# Substitutions in an antibody Fv against an ACB domain-containing protein

The target is an ACB domain-containing protein from sordariomyceta: MTAFEDAVKDSKKLTSKPSNDDLLELYGLYKVATGEDISKAENPGTFDLKGKAKKRAWQKIVDEGISQEQAQERYVKLVEEMKTKYGYDADKVPEAVGSS

The starting Fv, with heavy and light chains each numbered sequentially: VH: QVQLQQSDAELVKPGASVKISCKASGYTFTSFSMHWVKQKPEQGLEWIGYINIDDGSAKYNEKFKGKATLTADKSSSTAYMQLNSLTSEDSAVYFCKMGPIGYWGQGTTLTVSS VL: DIVMTQSQKFMSTSLGNRVSVTCKASQNVGNLLAWFQQKPGQSPKTLIYSASFRASGVPDRFTGSGSGTDFTLTINNVQSEDLAEYFCQQNLRSPYTFGGGTKLEIK

Computed backbone of the complex, before any changes:
């Protein structure tokens, strides 16, 4: 199991809800870290504010020009910060993360 | 600036209940859990539990289940801890703490007089 | 429960010295360890989180090191205001247990 796979599991065991900014950054990093192609993504509807924010967060990471491996490393680091900031419980039953 | 203001010291009789408040300011109240900690000179620090402010759920140290009840009022940015069936073993200073490693309240001294 | 052990309850030192406060976890806690300082008559203050990161406003003479089960808080160039009790706490799993504390005295 890679550090990235561990971080994905850990992100579902936080004990408080992260800020929208942190969730959006984590989402953008995840999409690049898994190798998804933003040019093939559906455009969000005119009134889909959450979908628009998510696609902007993904595009931001794409625009940085980082590799899939670099995105995985940043994802791991962000989750480590979030575990401290928002709290973590290794025994928590993972919740469904809307950003995944 | 972050501030956690706790309610005043309490002197109570055995068998009573007490409700300690912790009013938060200077941050987004719902973005952090509120933790509660007990301190006695001989026993050091004990973690009591936390409340997730966003959904109102609480997690307790098994030692304090039935003793402590954690609640919060989002509209007043105030967390509460109720302690029931008080005994002299409950005499301590109680702290609220913003999240797992954040700011601490000033403490509330509880004295249970026999 | 994860037991956090601070083997030295008291330590004495002189101004300007280096001291190390140790904390041992009964299970691997990764880097999810915090250090707190409590001066006499005051509430605790966060010094170190995630084993090695200083909280805002904490002087750089305080450093945290270690991972897994063995952790150290090092205080370089000890100052008179460092007279306090120091606690570790694991943040890996509930109950989030504290060490028993180490009181630092200045000779």
């Amino acid at each position: 199991m890679t550090a990235f796979e561990d971080a994905v599991k850990d992100s579902k065991k936080l004990t408080s809800k992260p800020s929208n900014d942190d969730l959006l950054e984590l989402y953008g990093l995840y999409k690049v870290a898994t190798g998804e192609d933003i040019s093939k993504a559906e455009n969000p509807g005119t009134f889909d504010l959450k979908g628009k924010a998510k696609k902007r967060a993904w595009q931001k990471i794409v625009d940085e020009g980082i590799s899939q491996e670099q995105a995985q490393e940043r994802y791991v680091k962000l989750v480590e910060e979030m575990k401290t900031k928002y709290g973590y419980d290794a025994d928590k039953v993972p919740e469904a993360v809307g950003s995944s | 600036q972050v501030q956690l203001q706790q309610s005043d010291a309490e002197l109570v009789k055995p068998g009573a209940s007490v409700k300690i408040s912790c009013k938060a300011s200077g941050y987004t109240f719902t973005s952090f859990s509120m933790h509660w900690v007990k301190q006695k000179p001989e026993q050091g620090l004990e973690w009591i539990g936390y409340i997730n402010i966003d959904d109102g759920s609480a997690k307790y140290n098994e030692k304090f289940k039935g003793k402590a009840t954690l609640t919060a009022d989002k509209s007043s940015s105030t967390a509460y801890m109720q302690l029931n069936s008080l005994t002299s073993e409950d005499s301590a200073v109680y702290f609220c703490k913003m999240g797992p490693i954040g700011y601490w309240g000033q403490g509330t001294t509880l004295t249970v007089s026999s | 429960d994860i037991v956090m052990t601070q083997s030295q309850k008291f330590m004495s030192t002189s101004l300007g010295n280096r001291v190390s406060v140790t904390c041992k976890a009964s299970q691997n806690v990764g880097n999810l360890l915090a250090w707190f300082q409590q001066k006499p008559g005051q509430s605790p203050k966060t010094l170190i989180y995630s084993a090695s990161f200083r909280a805002s406003g904490v002087p750089d003479r305080f450093t945290g090191s270690g991972s897994g089960t063995d952790f150290t808080l090092t205080i370089n160039n000890v100052q008179s205001e460092d007279l306090a009790e120091y606690f570790c706490q694991q943040n890996l799993r509930s109950p989030y247990t504290f060490g028993g504390g180490t009181k630092l005295e200045i000779k």

All structures here are modeled, so every binding effect is a prediction rather than a measurement.

1. The first mutant is heavy S31E + light N91Q + light L92I. Heavy S31 grazes target S16, K17 and Y86, and light N91 grazes target Y88. Light L92 rests against target Y88 and shares a backbone hydrogen bond with A90, which it also packs against. The predicted result is an improvement, and this becomes the baseline. Heavy E31 finds no lasting contact, light Q91 still grazes Y88, and light I92 keeps the Y88 contact and backbone bond. Heavy F32 leaves target K85. Nothing in these contacts explains the gain.

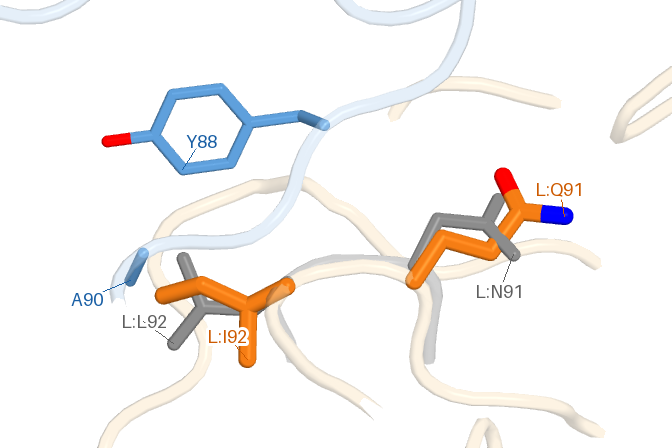
Light L92I and N91Q beside target Y88 and A90, with old side chains in gray, new ones in orange and target residues in blue. The close-ups each come from a single predicted structure, whose polar contacts are dashed; the description keeps to bonds found in a majority of the models.

2. Next comes heavy N52F + light I92G + light R93N. Heavy N52 hydrogen-bonds to the backbone of target T15 and touches S16, light I92 leans on target Y88, and light R93 forms a salt bridge with target D91. This mutant is thought to be far less able to bind. Heavy F52 spreads over target T15, S16 and K17, light G92 keeps only its backbone bond, and light N93 hydrogen-bonds to D91. Losing both the charge pair and the Y88 packing may be costly, though the substitutions are not tested separately here.

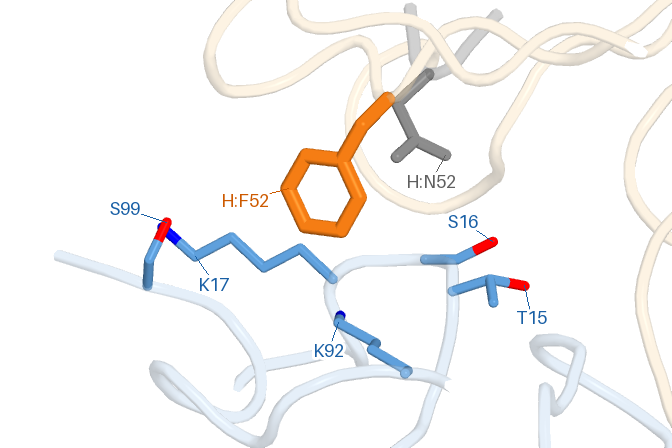
Heavy N52F with target T15, S16 and K17.

3. Light Y96R replaces a tyrosine that hydrogen-bonds to the backbone of target Y88. Introduced alone, it is a predicted setback for binding. Arginine makes a bond to the same backbone, so the contacts leave the loss unexplained. A rigid ring may simply fit here better than a flexible, charged chain.

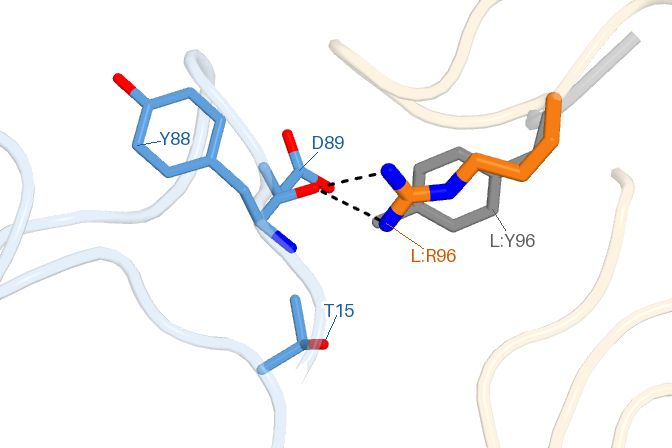
Light Y96R with target T15, Y88 and D89.

4. Heavy I101L + light I92T changes the isoleucines lying against target T84 and Y88, respectively. The mutant is classed as affinity-neutral in the prediction, and the baseline stays. Both replacements keep those contacts, and light T92 retains the backbone bond to target A90. Threonine branches like isoleucine, and a backbone bond needs no particular side chain, which may explain the tolerance.

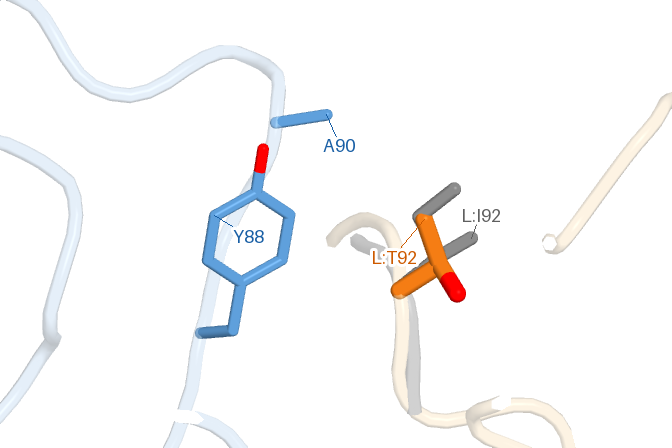
Light I92T with target Y88 and A90.

5. Light Y49H alters a framework residue that sits against target T84. In sum, the computed change is neutral, and it is not kept. Histidine covers T84 too, suggesting that a smaller ring can do the job. Heavy E31, F32 and D54 pick up contacts with target S19, K85 and K17, without evident benefit.

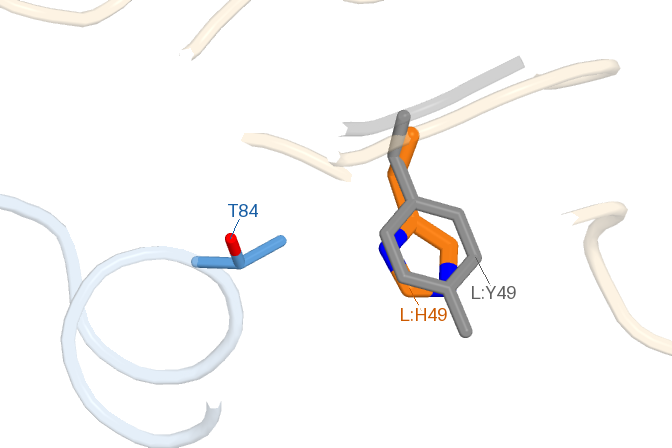
Light Y49H with target T84.

6. Light R93L puts a hydrocarbon side chain in place of the arginine paired with target D91. The variant is expected to be less able to bind. Leucine packs against target A90 and D91, but the salt bridge is gone. With only one substitution involved, the likely lesson is that this aspartate favors a positive partner over nonpolar contact.

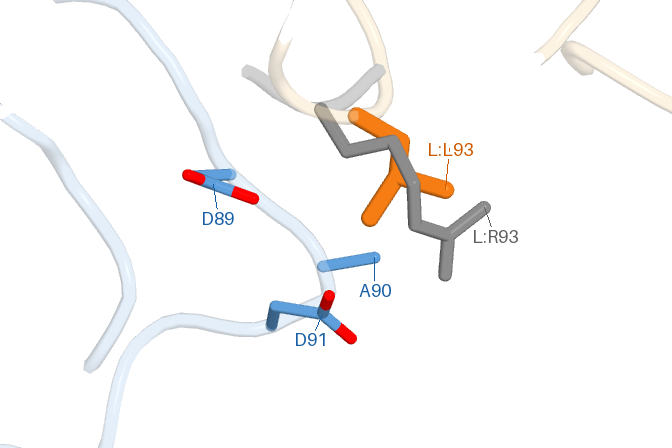
Light R93L with target D89, A90 and D91.

7. In heavy P100V + light I92L + light S94A, the outgoing heavy proline skims target T84 through G87, light I92 contacts target Y88 and A90, and light S94 brushes target D89. Together, the substitutions are a modeled setback. Heavy V100 settles against T84 and G87, light L92 adds packing on A90, and light A94 stays near D89. The added contacts do not account for the decline, although removing a hydroxyl beside an aspartate could contribute.

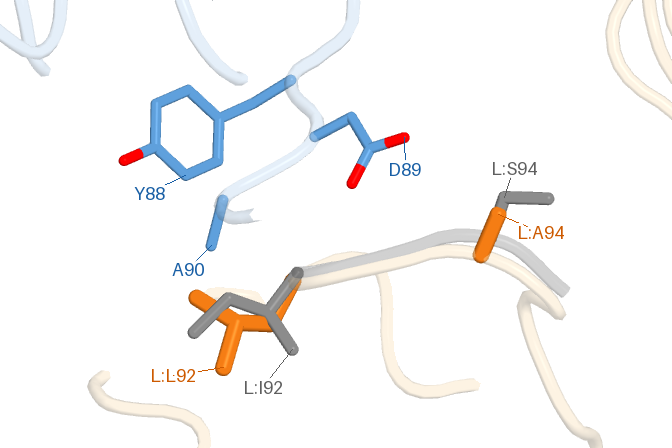
Light I92L and S94A with target Y88, D89 and A90.

8. Heavy I101N swaps the nonpolar side chain against target T84 for an amide. The prediction classes it as affinity-enhancing, and it joins the baseline. Heavy N101 hydrogen-bonds to the T84 backbone, and heavy F32 regains target K85. T84 lies near the end of a helix, where backbone carbonyls often lack partners, so a polar neighbor plausibly suits it better than isoleucine or leucine.

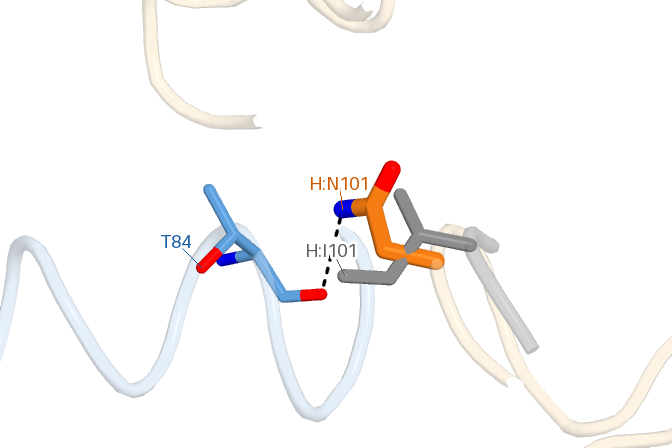
Heavy I101N with target T84.

9. Heavy Y50T shrinks the residue whose ring rests on target T15. The predicted outcome is a large setback. Threonine has no stable contact with the target, and heavy N52 loses its bond to the T15 backbone. A new salt bridge from heavy K59 to target D89 does not compensate. The tyrosine probably both covers T15 and positions that loop for its neighbor.

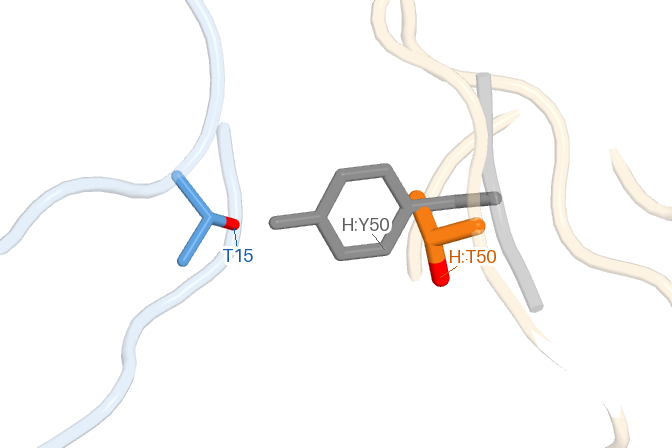
Heavy Y50T with target T15.

10. Heavy F32W + D54F + N101S changes three residues: F32 lies against target K85, D54 grazes target K17, and N101 bonds to the target T84 backbone. This mutant is expected to bind far less well. W32 keeps the K85 contact and F54 packs along K17, but S101 only skims T84. The lost hydrogen bond and the removal of a negative charge near a lysine are both plausible causes.

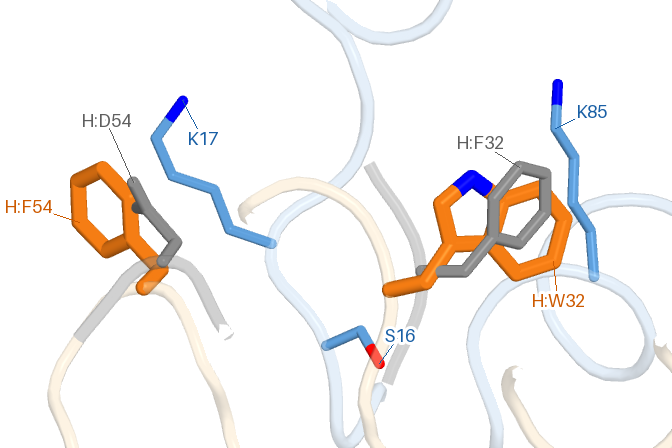
Heavy F32W and D54F with target S16, K17 and K85.

11. Heavy Y50P + light L32G replaces the ring on target T15 and a leucine nestled against target K83 and Y88. The pair is a severe setback for predicted binding. The modeling yields no trustworthy arrangement of the complex, so new contacts cannot be read. Stripping bulk from two separate patches may leave too little to hold the target in place.

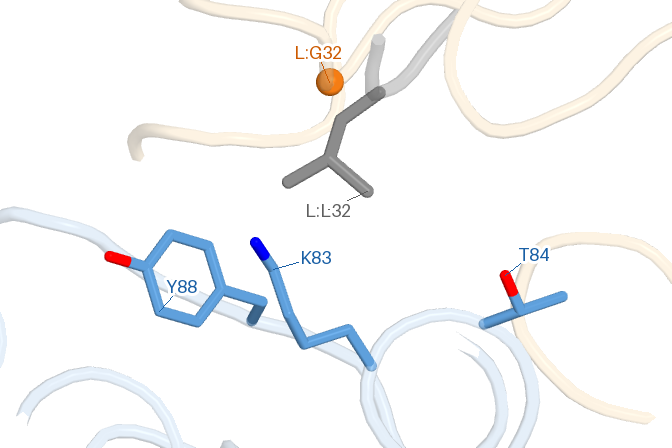
Light L32G with target K83, T84 and Y88.

12. Heavy N52F + P100V revisits two substitutions in a new pairing. N52 bonds to the target T15 backbone, and P100 now sits against target K85 and Y86. The computed classification is affinity-neutral, so the baseline stands. F52 covers target T15 through K17, V100 touches target G87, and heavy S33 takes up a bond to the T15 backbone, perhaps standing in for N52. This hints that other substitutions drove the losses in mutants 2 and 7, though the baseline has since changed.

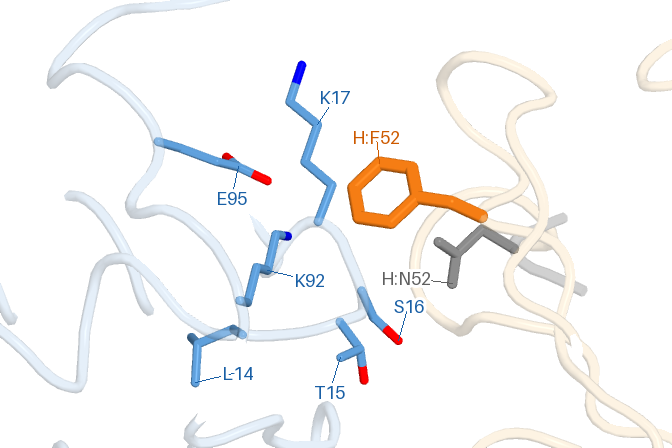
Heavy N52F with target L14, T15, S16 and K17.

13. Heavy E31Y + Y50H changes a glutamate that brushes target K17, S19 and Y86, along with the tyrosine on target T15. Overall, the prediction is a setback. Y31 gains a backbone hydrogen bond to target S16 and packs against S19, but H50 scarcely reaches T15, and heavy N52 slips off S16. Weaker coverage of T15 is the likelier cause, in line with Y50T.

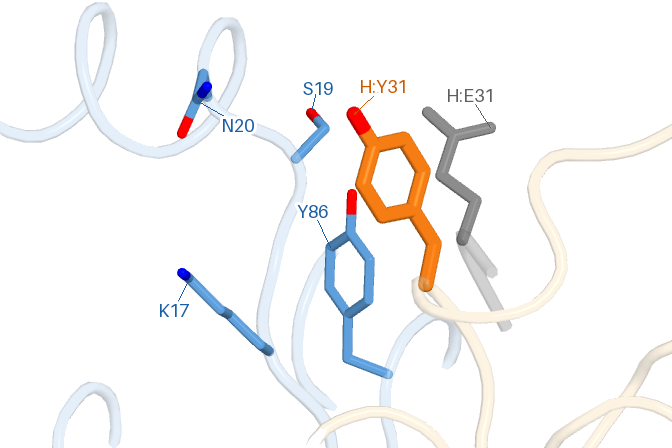
Heavy E31Y with target K17, S19, N20 and Y86.

14. Heavy G99P + P100G moves a proline back one place. G99 has no lasting target contact, while P100 lies against target K85 and Y86. The variant is thought to be better able to bind, and becomes the baseline. P99 packs against Y86, and G100 just brushes target T84. Heavy F32 also reaches Y86 and heavy S33 gains two hydrogen bonds to target S16, while heavy N52 leaves S16 and heavy N101 loses its earlier bond to T84. The pair probably reshapes the loop for a closer fit around Y86, and neither substitution can be credited alone.

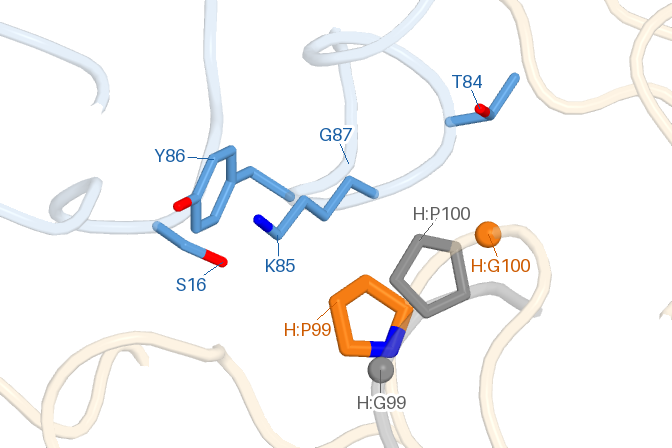
Heavy G99P and P100G with target S16, T84, K85, Y86 and G87.

15. Heavy F32Y + heavy G100S + light L32D alters the ring against target K85 and Y86, the glycine near target T84, and the leucine against target K83 and Y88. In this binder, the combination is a major predicted setback. No reliable bound structure emerges. Placing a charge against Y88 could be responsible, and both mutants lacking light L32 fare badly, but each carries other substitutions too.

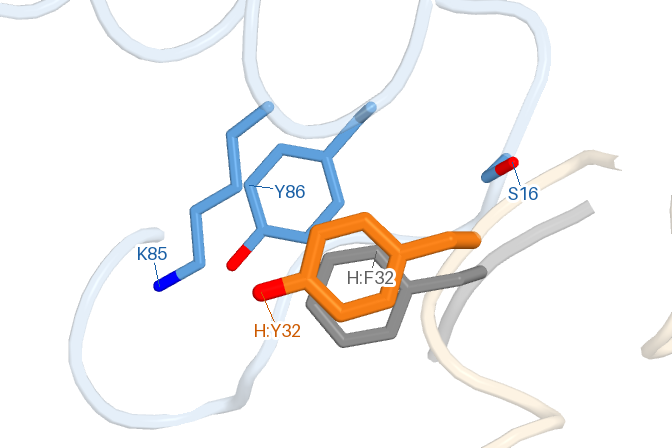
Heavy F32Y with target S16, K85 and Y86.

16. Light I92L restores the starting residue at a position now held only by its backbone bond to target A90. It is classed as neutral for predicted affinity and is not kept. Leucine preserves the bond and adds packing on target Y88 and A90. The choice between these two side chains appears to matter little, so L92I probably does not explain the gain in mutant 1.

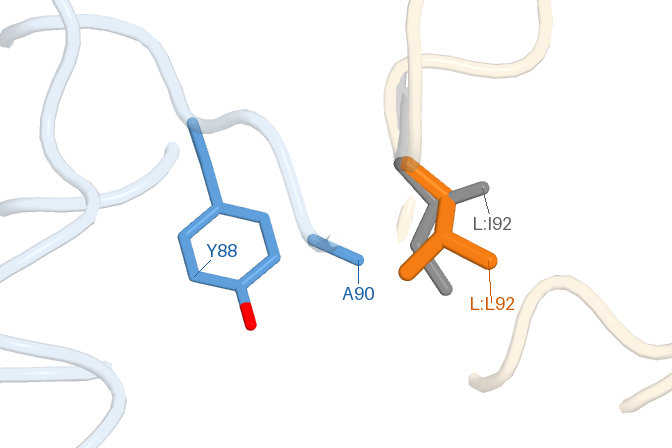
Light I92L with target Y88 and A90.

The best design is mutant 14, carrying heavy S31E + G99P + P100G + I101N and light N91Q + L92I. It is predicted to bind far better than the start, with a confidently modeled interface.

Its sequence is: VH: QVQLQQSDAELVKPGASVKISCKASGYTFTEFSMHWVKQKPEQGLEWIGYINIDDGSAKYNEKFKGKATLTADKSSSTAYMQLNSLTSEDSAVYFCKMPGNGYWGQGTTLTVSS VL: DIVMTQSQKFMSTSLGNRVSVTCKASQNVGNLLAWFQQKPGQSPKTLIYSASFRASGVPDRFTGSGSGTDFTLTINNVQSEDLAEYFCQQQIRSPYTFGGGTKLEIK

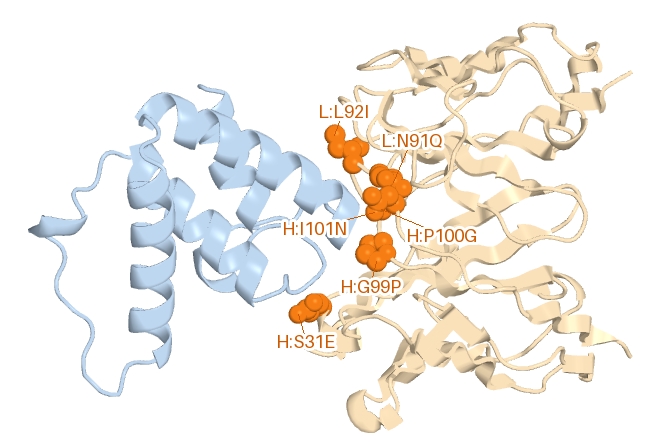
The final complex, with the target in pale blue, the binder in pale orange and side chains that differ from the start as orange spheres.

The predictions favor a binder that holds two stretches of this target, T15 to S19 and K83 to D91. On the first, they favor a large aromatic at heavy 50 against T15, with heavy S33 and N52 hydrogen-bonding to the loop. At the helix end, they favor heavy F32 and P99 against Y86, glycine at heavy 100, and asparagine at heavy 101 beside T84, although the final model shows that residue bonding through its backbone.

On the light chain, the models favor nonpolar L32 against target K83 and Y88, tyrosine at 96 bonding to the Y88 backbone, and positive R93 opposite D91. Light S94 adds a hydrogen bond to target D89 in the final model. Light 49 accepts tyrosine or histidine, and light 92 appears to accept isoleucine, leucine or threonine.

The predictions argue against shrinking heavy Y50, removing the charge at light 93 or putting arginine at light 96, and, less certainly, against glycine or aspartate at light 32. Extra packing alone is a poor guide, since several mutants gain contacts without any predicted gain in binding.